Nanobody substitutions against an Fe-S metabolism associated domain-containing protein

The starting design is a 115-residue nanobody that sits, mainly through its CDR2 loop, against a largely helical surface of an Fe-S metabolism associated domain-containing protein from Alphaproteobacteria. All structures and binding effects here are computed, and none is measured.

Target sequence: MTDRPAISDLQEELIDDFALFDDWMDRYRYIIQMGDALPALSAEEMVDGNLLKGCQSQVWLLRGRSDEGRVQLRGTSDAAIVRGLVALMLRVYDDQPAQDILDHPPRFIAEIGLDEHLSPTRKNGLASMVSAIMDEARSAL

Starting nanobody, numbered sequentially along the chain: QVQLQESGGGLVQAGGSLRLSCAVSGIAVRKYRLYWYRQAPGKQRELVAIIYLAGVTEYADSAKGRFTISRDNTKNTVYLQMDNLKPEDTAVYYCNARKRDTEYWGQGTQVTVSS

In silico complex, binder last:
């Protein structure tokens, strides 16, 4: 049995952490720190074939499957804030059953206020990340 | 009953290292923000390090680059790795777990750094 927490728990953890911050500067700092903790990708992984379409910043998203059919995600970006957004998504969805991903859209985004504070370009990039993750989950069924 | 039990303190020479452990029972560390504080004789208790629910860490200026907070959710334990210790790090170190309205403290472990 995997020790990976459920998607709903992972979203609640993020919501609870962000509830501590009154100031968007502190929230952005938290997001950037999450991105800084992402495992580095190799030069062989940071190729055009792994670039996510529809993002102004360069976002690499590697998508795979475990032997048990869990969706496995790795990623990074050349921009600190966007790399943090990648880290948020991976925190919630990496190594999760495909059906669970499809059943649990990223409600935390609205709960922590990201959709009201991100620029339109960053919102579009985030939506592209969500779409790519959901597409991978659908293809894994 | 919730218990936070620190260990790993002791006497160490300046430049040395110690790893503090905080064994937790009665709550799951993964559901709490986890802190290390310290208190030197005659001084106020001060924050050393935080690990947030999602794993983000923050450090007091005095600890940055030398100390590392971590947790092991399987062992239900919080750690503080302390490297390049200085005499001014001498204090009782406390672990602390917080959630909204709930706060738990350990009893503390003494760290003494000799010249």
């Amino acid at each position: 049995m995997t020790d990976r927490p459920a998607i709903s728990d992972l979203q609640e953890e993020l919501i609870d952490d962000f509830a501590l911050f009154d100031d968007w500067m502190d929230r952005y700092r938290y997001i950037i720190q999450m991105g800084d903790a992402l495992p580095a990708l190799s030069a062989e992984e940071m190729v055009d074939g792994n670039l996510l379409k529809g993002c102004q910043s360069q976002v690499w998203l590697l998508r795979g499957r475990s032997d048990e059919g869990r969706v496995q995600l790795r990623g990074t970006s050349d921009a600190a804030i966007v790399r943090g957004l990648v880290a948020l998504m991976l925190r919630v969805y990496d190594d999760q059953p495909a059906q669970d991903i499809l059943d649990h859209p990223p409600r935390f985004i609205a709960e922590i206020g990201l959709d009201e504070h991100l620029s339109p370009t960053r919102k579009n990039g985030l939506a592209s990340m969500v779409s790519a993750i959901m597409d991978e989950a659908r293809s894994a069924l | 009953q919730v218990q936070l039990q620190e260990s790993g303190g002791g006497l160490v020479q300046a430049g040395g290292s110690l790893r503090l452990s905080c064994a937790v029972s009665g709550i799951a560390v993964r559901k709490y923000r986890l802190y290390w504080y310290r208190q030197a004789p005659g001084k106020q208790r001060e924050l050393v390090a935080i690990i947030y629910l999602a794993g983000v860490t923050e450090y007091a200026d005095s600890a940055k680059g030398r100390f590392t907070i971590s947790r092991d959710n399987t062992k239900n334990t919080v750690y503080l790795q302390m490297d390049n210790l200085k005499p001014e790090d001498t204090a009782v170190y406390y672990c602390n777990a917080r959630k909204r309205d709930t706060e738990y403290w350990g009893q503390g472990t003494q760290v003494t750094v000799s010249s």

In CDR2, Tyr52 lies against the target's Asp17, Leu20, Phe21 and Tyr30, and Val56 against its Tyr30, Gln33 and Met34. Leu53 touches target Glu13, Asp16 and Asp17, while the backbone at Leu53 and Ala54 hydrogen-bonds to Asp17. From CDR1, Arg33 rests on target Leu20, and from CDR3, Arg100 forms a salt bridge with target Asp16. Each mutant is made from the best design so far and compared with it, and substitutions are always in the nanobody.

What happens with isoleucine in place of Arg33 and methionine in place of Glu58? Computed binding goes up. Ile33 keeps the contact with target Leu20. In CDR2, Glu58 only grazed the target's Gln33, whereas Met58 lies against its Arg29 and Tyr30. Tyr52 loses touch with Leu20, and framework Arg71 is no longer near the like-charged target Arg91. Added nonpolar contact plausibly helps, though neither substitution is tested alone. Both are carried forward.

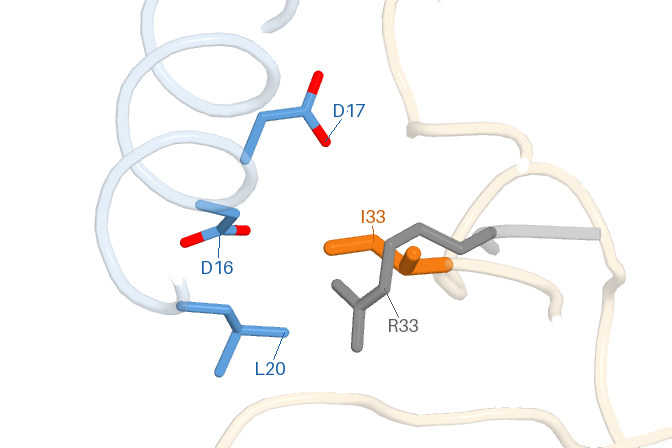
Isoleucine in place of Arg33 near target Asp16, Asp17 and Leu20, with the old side chain gray, the new one orange and target residues blue. Here and below, any dashes link polar atoms that lie close in one sampled model; the text counts only contacts that most of the models share.

How does a mutant with phenylalanine in place of Leu53 and leucine in place of Ala54 fare? It is predicted to bind far worse, and no reliable pose emerges. Both original residues hydrogen-bond through their backbone to target Asp17, and larger side chains may keep the loop from approaching so closely.

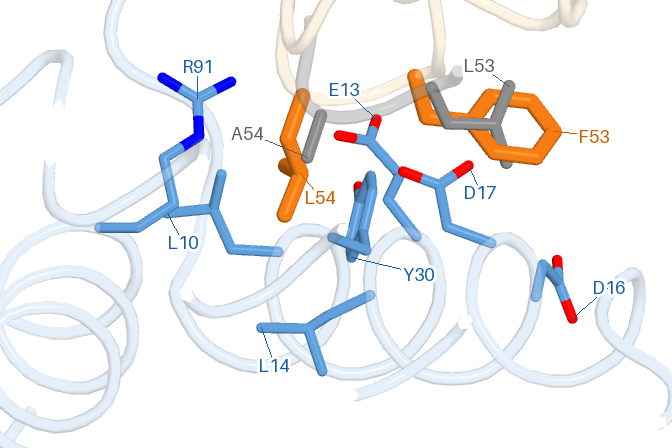
Phe53 and Leu54 with target residues including Glu13, Leu14 and Asp17.

What about glutamate in place of Leu53, with isoleucine in place of Val56? Predicted affinity is much lower, and the nanobody's placement becomes uncertain. Glutamate would face the target's acidic Glu13, Asp16 and Asp17, so repulsion is a likely cause, although isoleucine might also crowd valine's site.

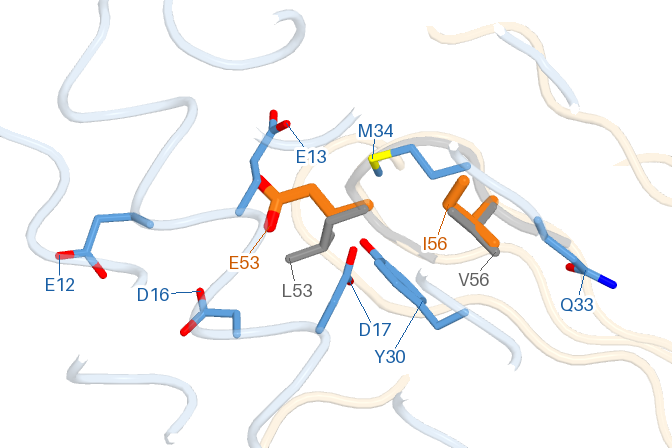
Glu53 and Ile56, overlaid on the earlier pose, near target Glu13, Asp17, Tyr30 and Met34.

What does aspartate in place of Ala54 do? This substitution is computed to be highly unfavorable, leaving no dependable pose. Alanine's backbone was hydrogen-bonded to target Asp17 and Arg91. A larger, negative side chain beside Asp17 probably disrupts that arrangement, even with arginine nearby.

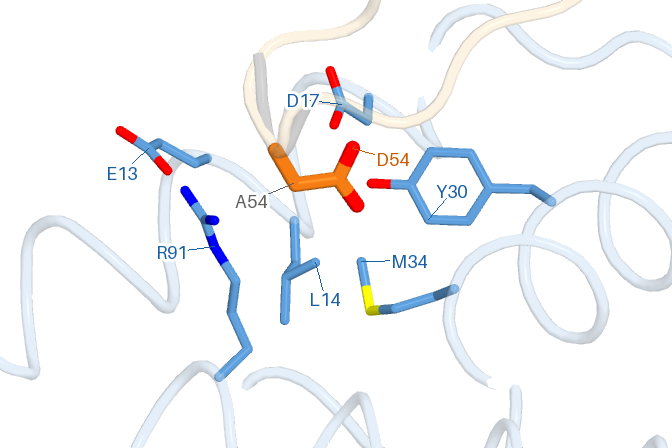
Asp54, overlaid on the earlier pose, near target Glu13, Asp17 and Arg91.

What is the effect of proline in place of Thr57, in CDR2? The mutant comes out behind in the prediction. Either residue only brushes target Gln33. Tyr52 regains its contact with Leu20, but Arg71 again approaches the target's positive Arg91. That repulsion or proline's rigid backbone could contribute, though the contacts give no clear explanation.

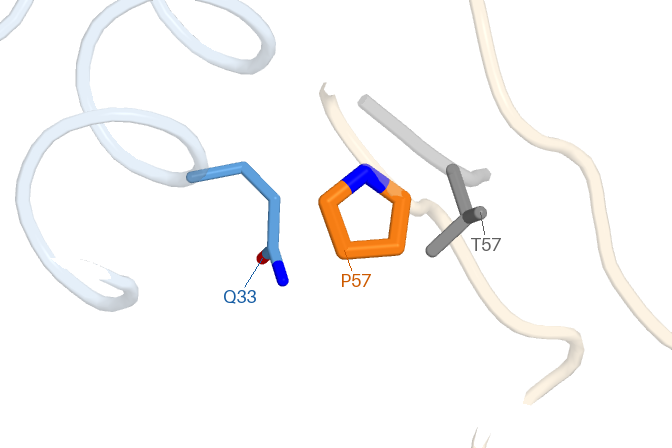
Proline in place of Thr57 beside target Gln33.

Suppose arginine goes in place of Tyr52 and leucine in place of Arg100? Computed binding goes down sharply, and the complex cannot be modelled with confidence. The pair removes both the ring lying against target Phe21 and Tyr30 and the salt bridge to Asp16. Either loss could matter.

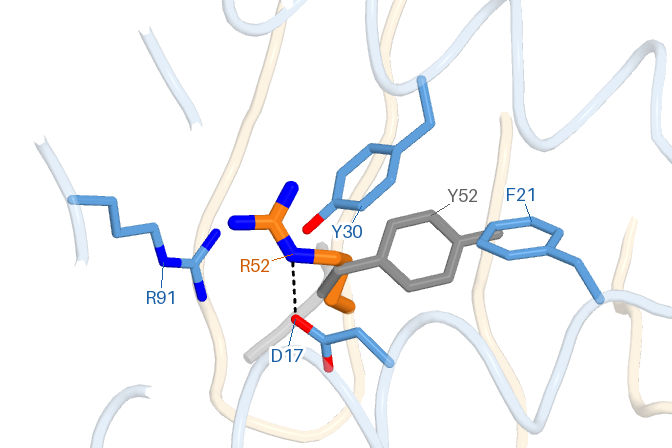
Arginine in place of Tyr52 near target Asp17, Phe21 and Tyr30.

How does asparagine in place of Val56 compare? Predicted affinity is far lower. Asn56 touches the same target residues, Tyr30, Gln33 and Met34, and new contacts even appear between Ile33 and target Asp17 and between Ala54 and target Met34. The likely trouble is chemical: a polar amide gives up water to sit on a mostly nonpolar patch.

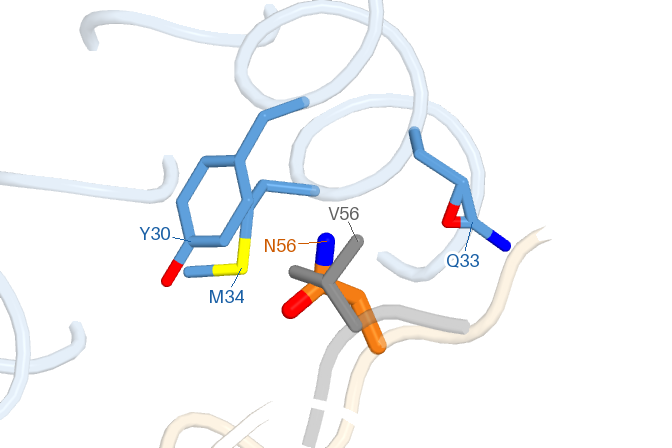
Asparagine in place of Val56 with target Tyr30, Gln33 and Met34.

What follows from valine in place of Ile33 and glycine in place of Leu53? The prediction is about level, and the best design so far stands. Val33 still reaches target Leu20. Gly53 gives up leucine's packing against Glu13, Asp16 and Asp17 but retains the backbone hydrogen bond to Asp17. This suggests that the backbone matters more than the side chain at position 53.

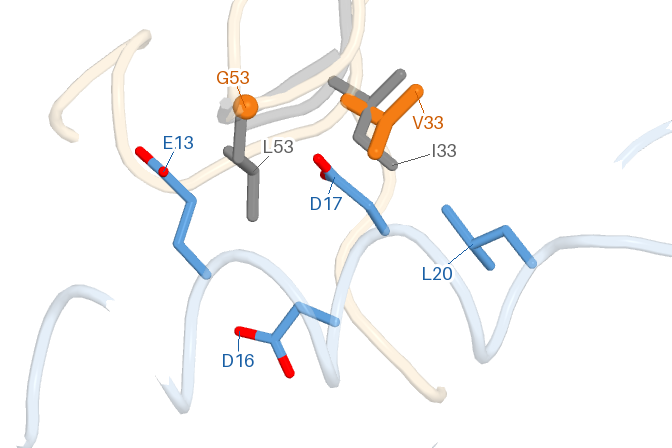
Val33 and Gly53 with target Glu13, Asp16, Asp17 and Leu20.

What if lysine stands in place of Tyr52 and alanine in place of Val56? The mutant comes out far behind in the prediction, without a settled pose. These two positions flank target Tyr30, and trading a ring for a charged chain while shortening valine presumably strips away much of the nonpolar contact.

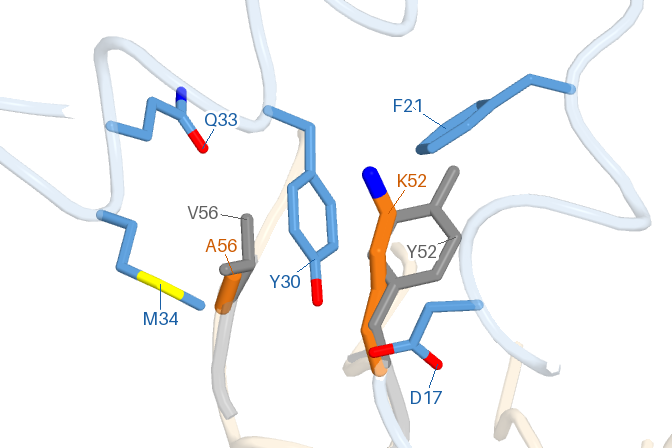
Lys52 and Ala56, overlaid on the earlier pose, near target Phe21, Tyr30 and Met34.

And phenylalanine in place of Val56? It is computed to be strongly unfavorable, and no convincing complex forms. Phenylalanine is nonpolar like valine, but its ring is probably too large for the space by target Tyr30, Gln33 and Met34. Taken with asparagine, this suggests that both size and polarity count here.

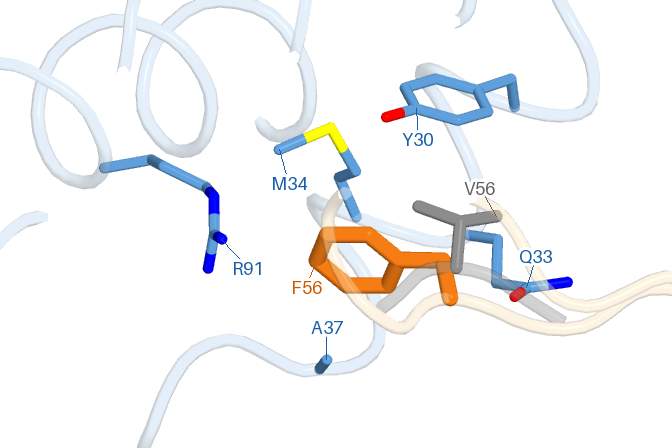
Phenylalanine in place of Val56 near target Tyr30, Gln33, Met34 and Ala37.

Where does phenylalanine in place of Tyr52, with aspartate in place of Leu53, lead? The nanobody is predicted to bind much worse, and it adopts a different pose. Phe52 leaves target Asp17 and Phe21 for Gln33 and Met34, keeping Tyr30. Asp53 loses the hydrogen bond to Asp17 and only skims target Ala37. Repulsion from the acidic helix could explain the shift, though the two substitutions are not separated.

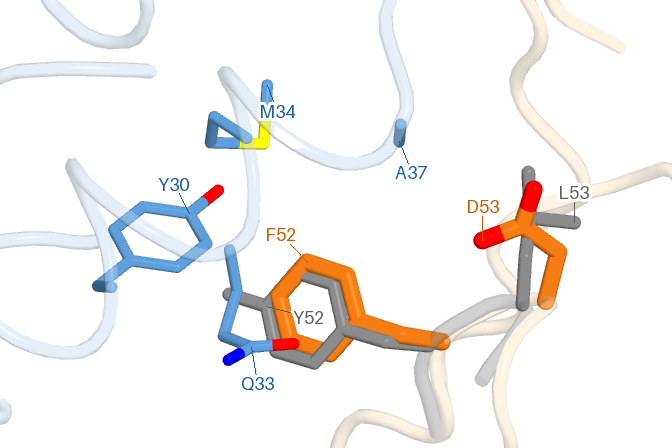
Phe52 and Asp53, with the old nanobody overlaid on the new pose, near target Tyr30, Gln33, Met34 and Ala37.

How about phenylalanine in place of Tyr52 with proline in place of Ala54? Computed binding goes down steeply, and the pose is unresolved. Phenylalanine preserves the ring, but proline has no backbone NH to donate to target Asp17, making it the likelier cause.

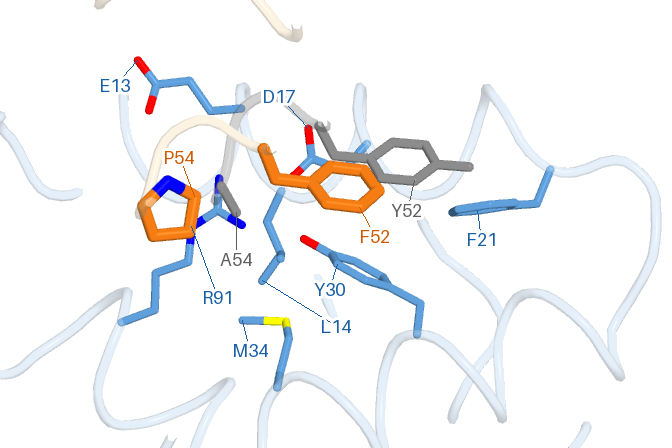
Phe52 and Pro54 near target Asp17, Phe21, Tyr30 and Arg91.

What comes of arginine in place of Tyr35, in CDR1, and lysine in place of Tyr52? Predicted affinity is again much lower, with no trustworthy placement. Tyr35 had only slight contact with target Leu20, whereas Tyr52 lay against Asp17, Phe21 and Tyr30. Every mutant with a positive residue at 52 has fallen far behind in the prediction, which points to a need for the ring, although each had a second substitution.

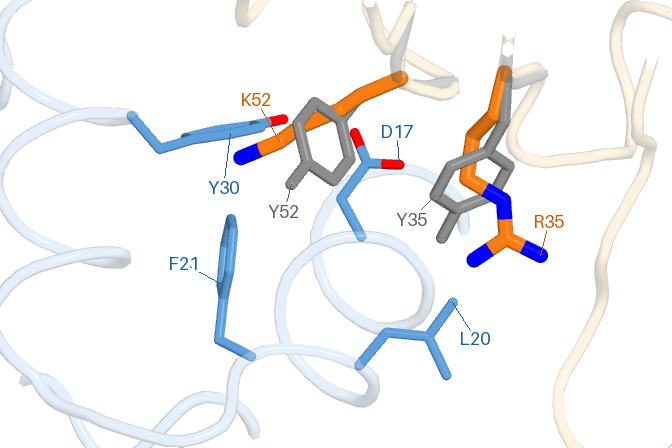
Arg35 and Lys52, overlaid on the earlier pose, near target Leu20, Phe21 and Tyr30.

What results from threonine in place of Ile33 and phenylalanine in place of Tyr52? This mutant is predicted to bind better. Thr33 still rests on target Leu20. Phe52 keeps tyrosine's contacts and adds Leu20, while Met58 now reaches target Phe21. The nonpolar cluster may close up more snugly, though the credit belongs to the pair. The hydroxyl at 52 appears dispensable, casting more suspicion on Asp53 and Pro54 in the earlier mutants. Both substitutions are kept.

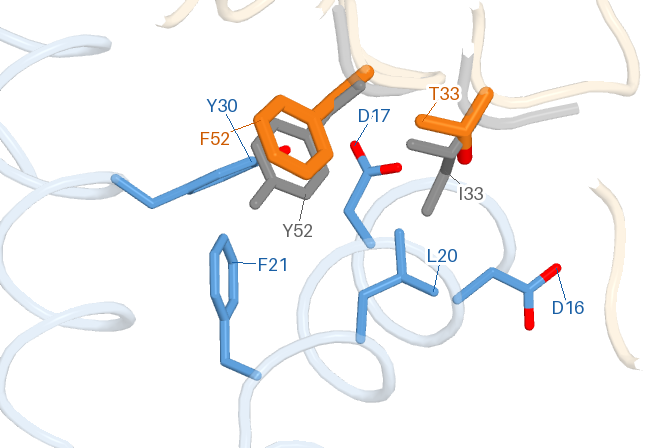
Thr33 and Phe52 with target Asp17, Leu20, Phe21 and Tyr30.

What happens with phenylalanine in place of Ala54 and alanine in place of Val56? The combination is computed to be very unfavorable and yields no clear pose. It probably crowds the spot where the backbone meets target Asp17 while thinning the contact with Tyr30 and Met34.

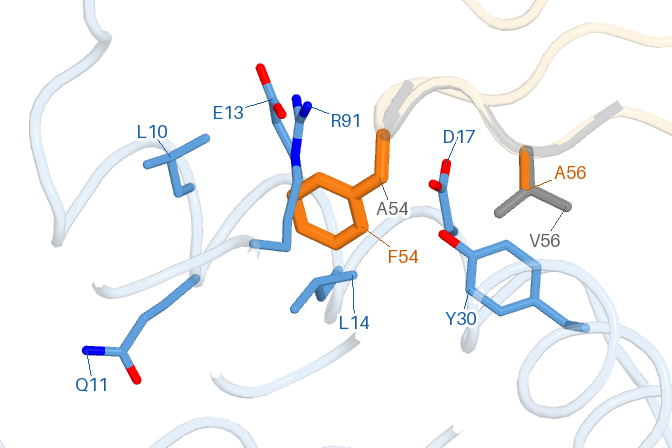
Phe54 and Ala56, overlaid on the earlier pose, near target Leu14, Asp17 and Tyr30.

What does arginine in place of Lys99, in CDR3, do? Computed binding goes up. Lysine made no lasting contact, whereas Arg99 forms a salt bridge with target Asp16, perhaps because its broad guanidinium group reaches the carboxylate more readily. Leu53 loses contact with Asp16, but Ala54 now touches target Met34, and Thr57 hydrogen-bonds to target Gln33. The substitution is retained.

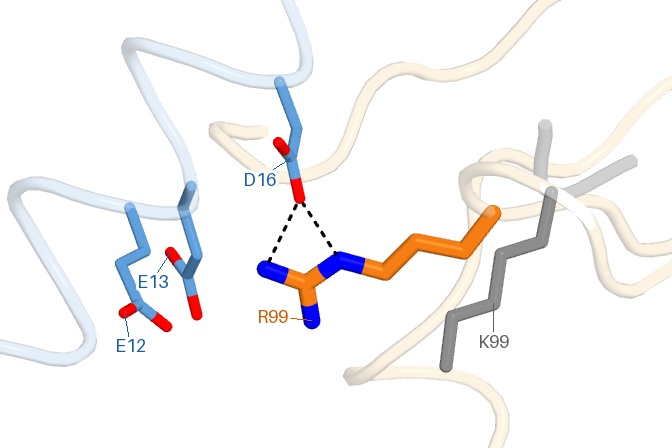
Arginine in place of Lys99 near target Glu12, Glu13 and Asp16.

This mutant, carrying Thr33, Phe52, Met58 and Arg99, is the best design overall. It is predicted to bind far better than the starting design, and its interface is modelled with confidence.

Final sequence: QVQLQESGGGLVQAGGSLRLSCAVSGIAVRKYTLYWYRQAPGKQRELVAIIFLAGVTMYADSAKGRFTISRDNTKNTVYLQMDNLKPEDTAVYYCNARRRDTEYWGQGTQVTVSS

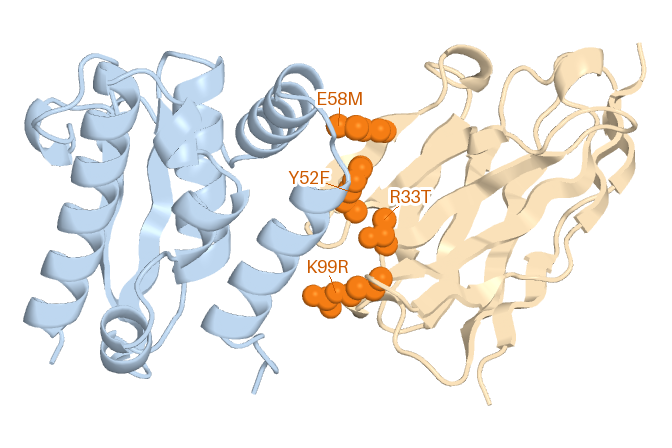
The final complex, with the target pale blue, the nanobody pale orange and side chains that differ from the start as orange spheres.

Against this target, the predictions favor nonpolar side chains on the patch formed by Leu20, Phe21, Tyr30 and Met34: an aromatic ring at nanobody position 52, compact valine at 56 and methionine at 58. Position 33 accepts isoleucine, valine or threonine against Leu20. The backbone at 53 and 54 should stay hydrogen-bonded to target Asp17, with leucine or glycine at 53 and small alanine at 54, while threonine at 57 can bond to target Gln33. Arginines at 99 and 100 suit the target's Asp16, with Arg100 also reaching Glu12.

The predictions disfavor aspartate at 54, asparagine or phenylalanine at 56, and proline at 57. On the less certain evidence of paired substitutions, they also argue against acids at 53, bulk or proline at 54, alanine at 56, and positive residues in place of the ring at 52.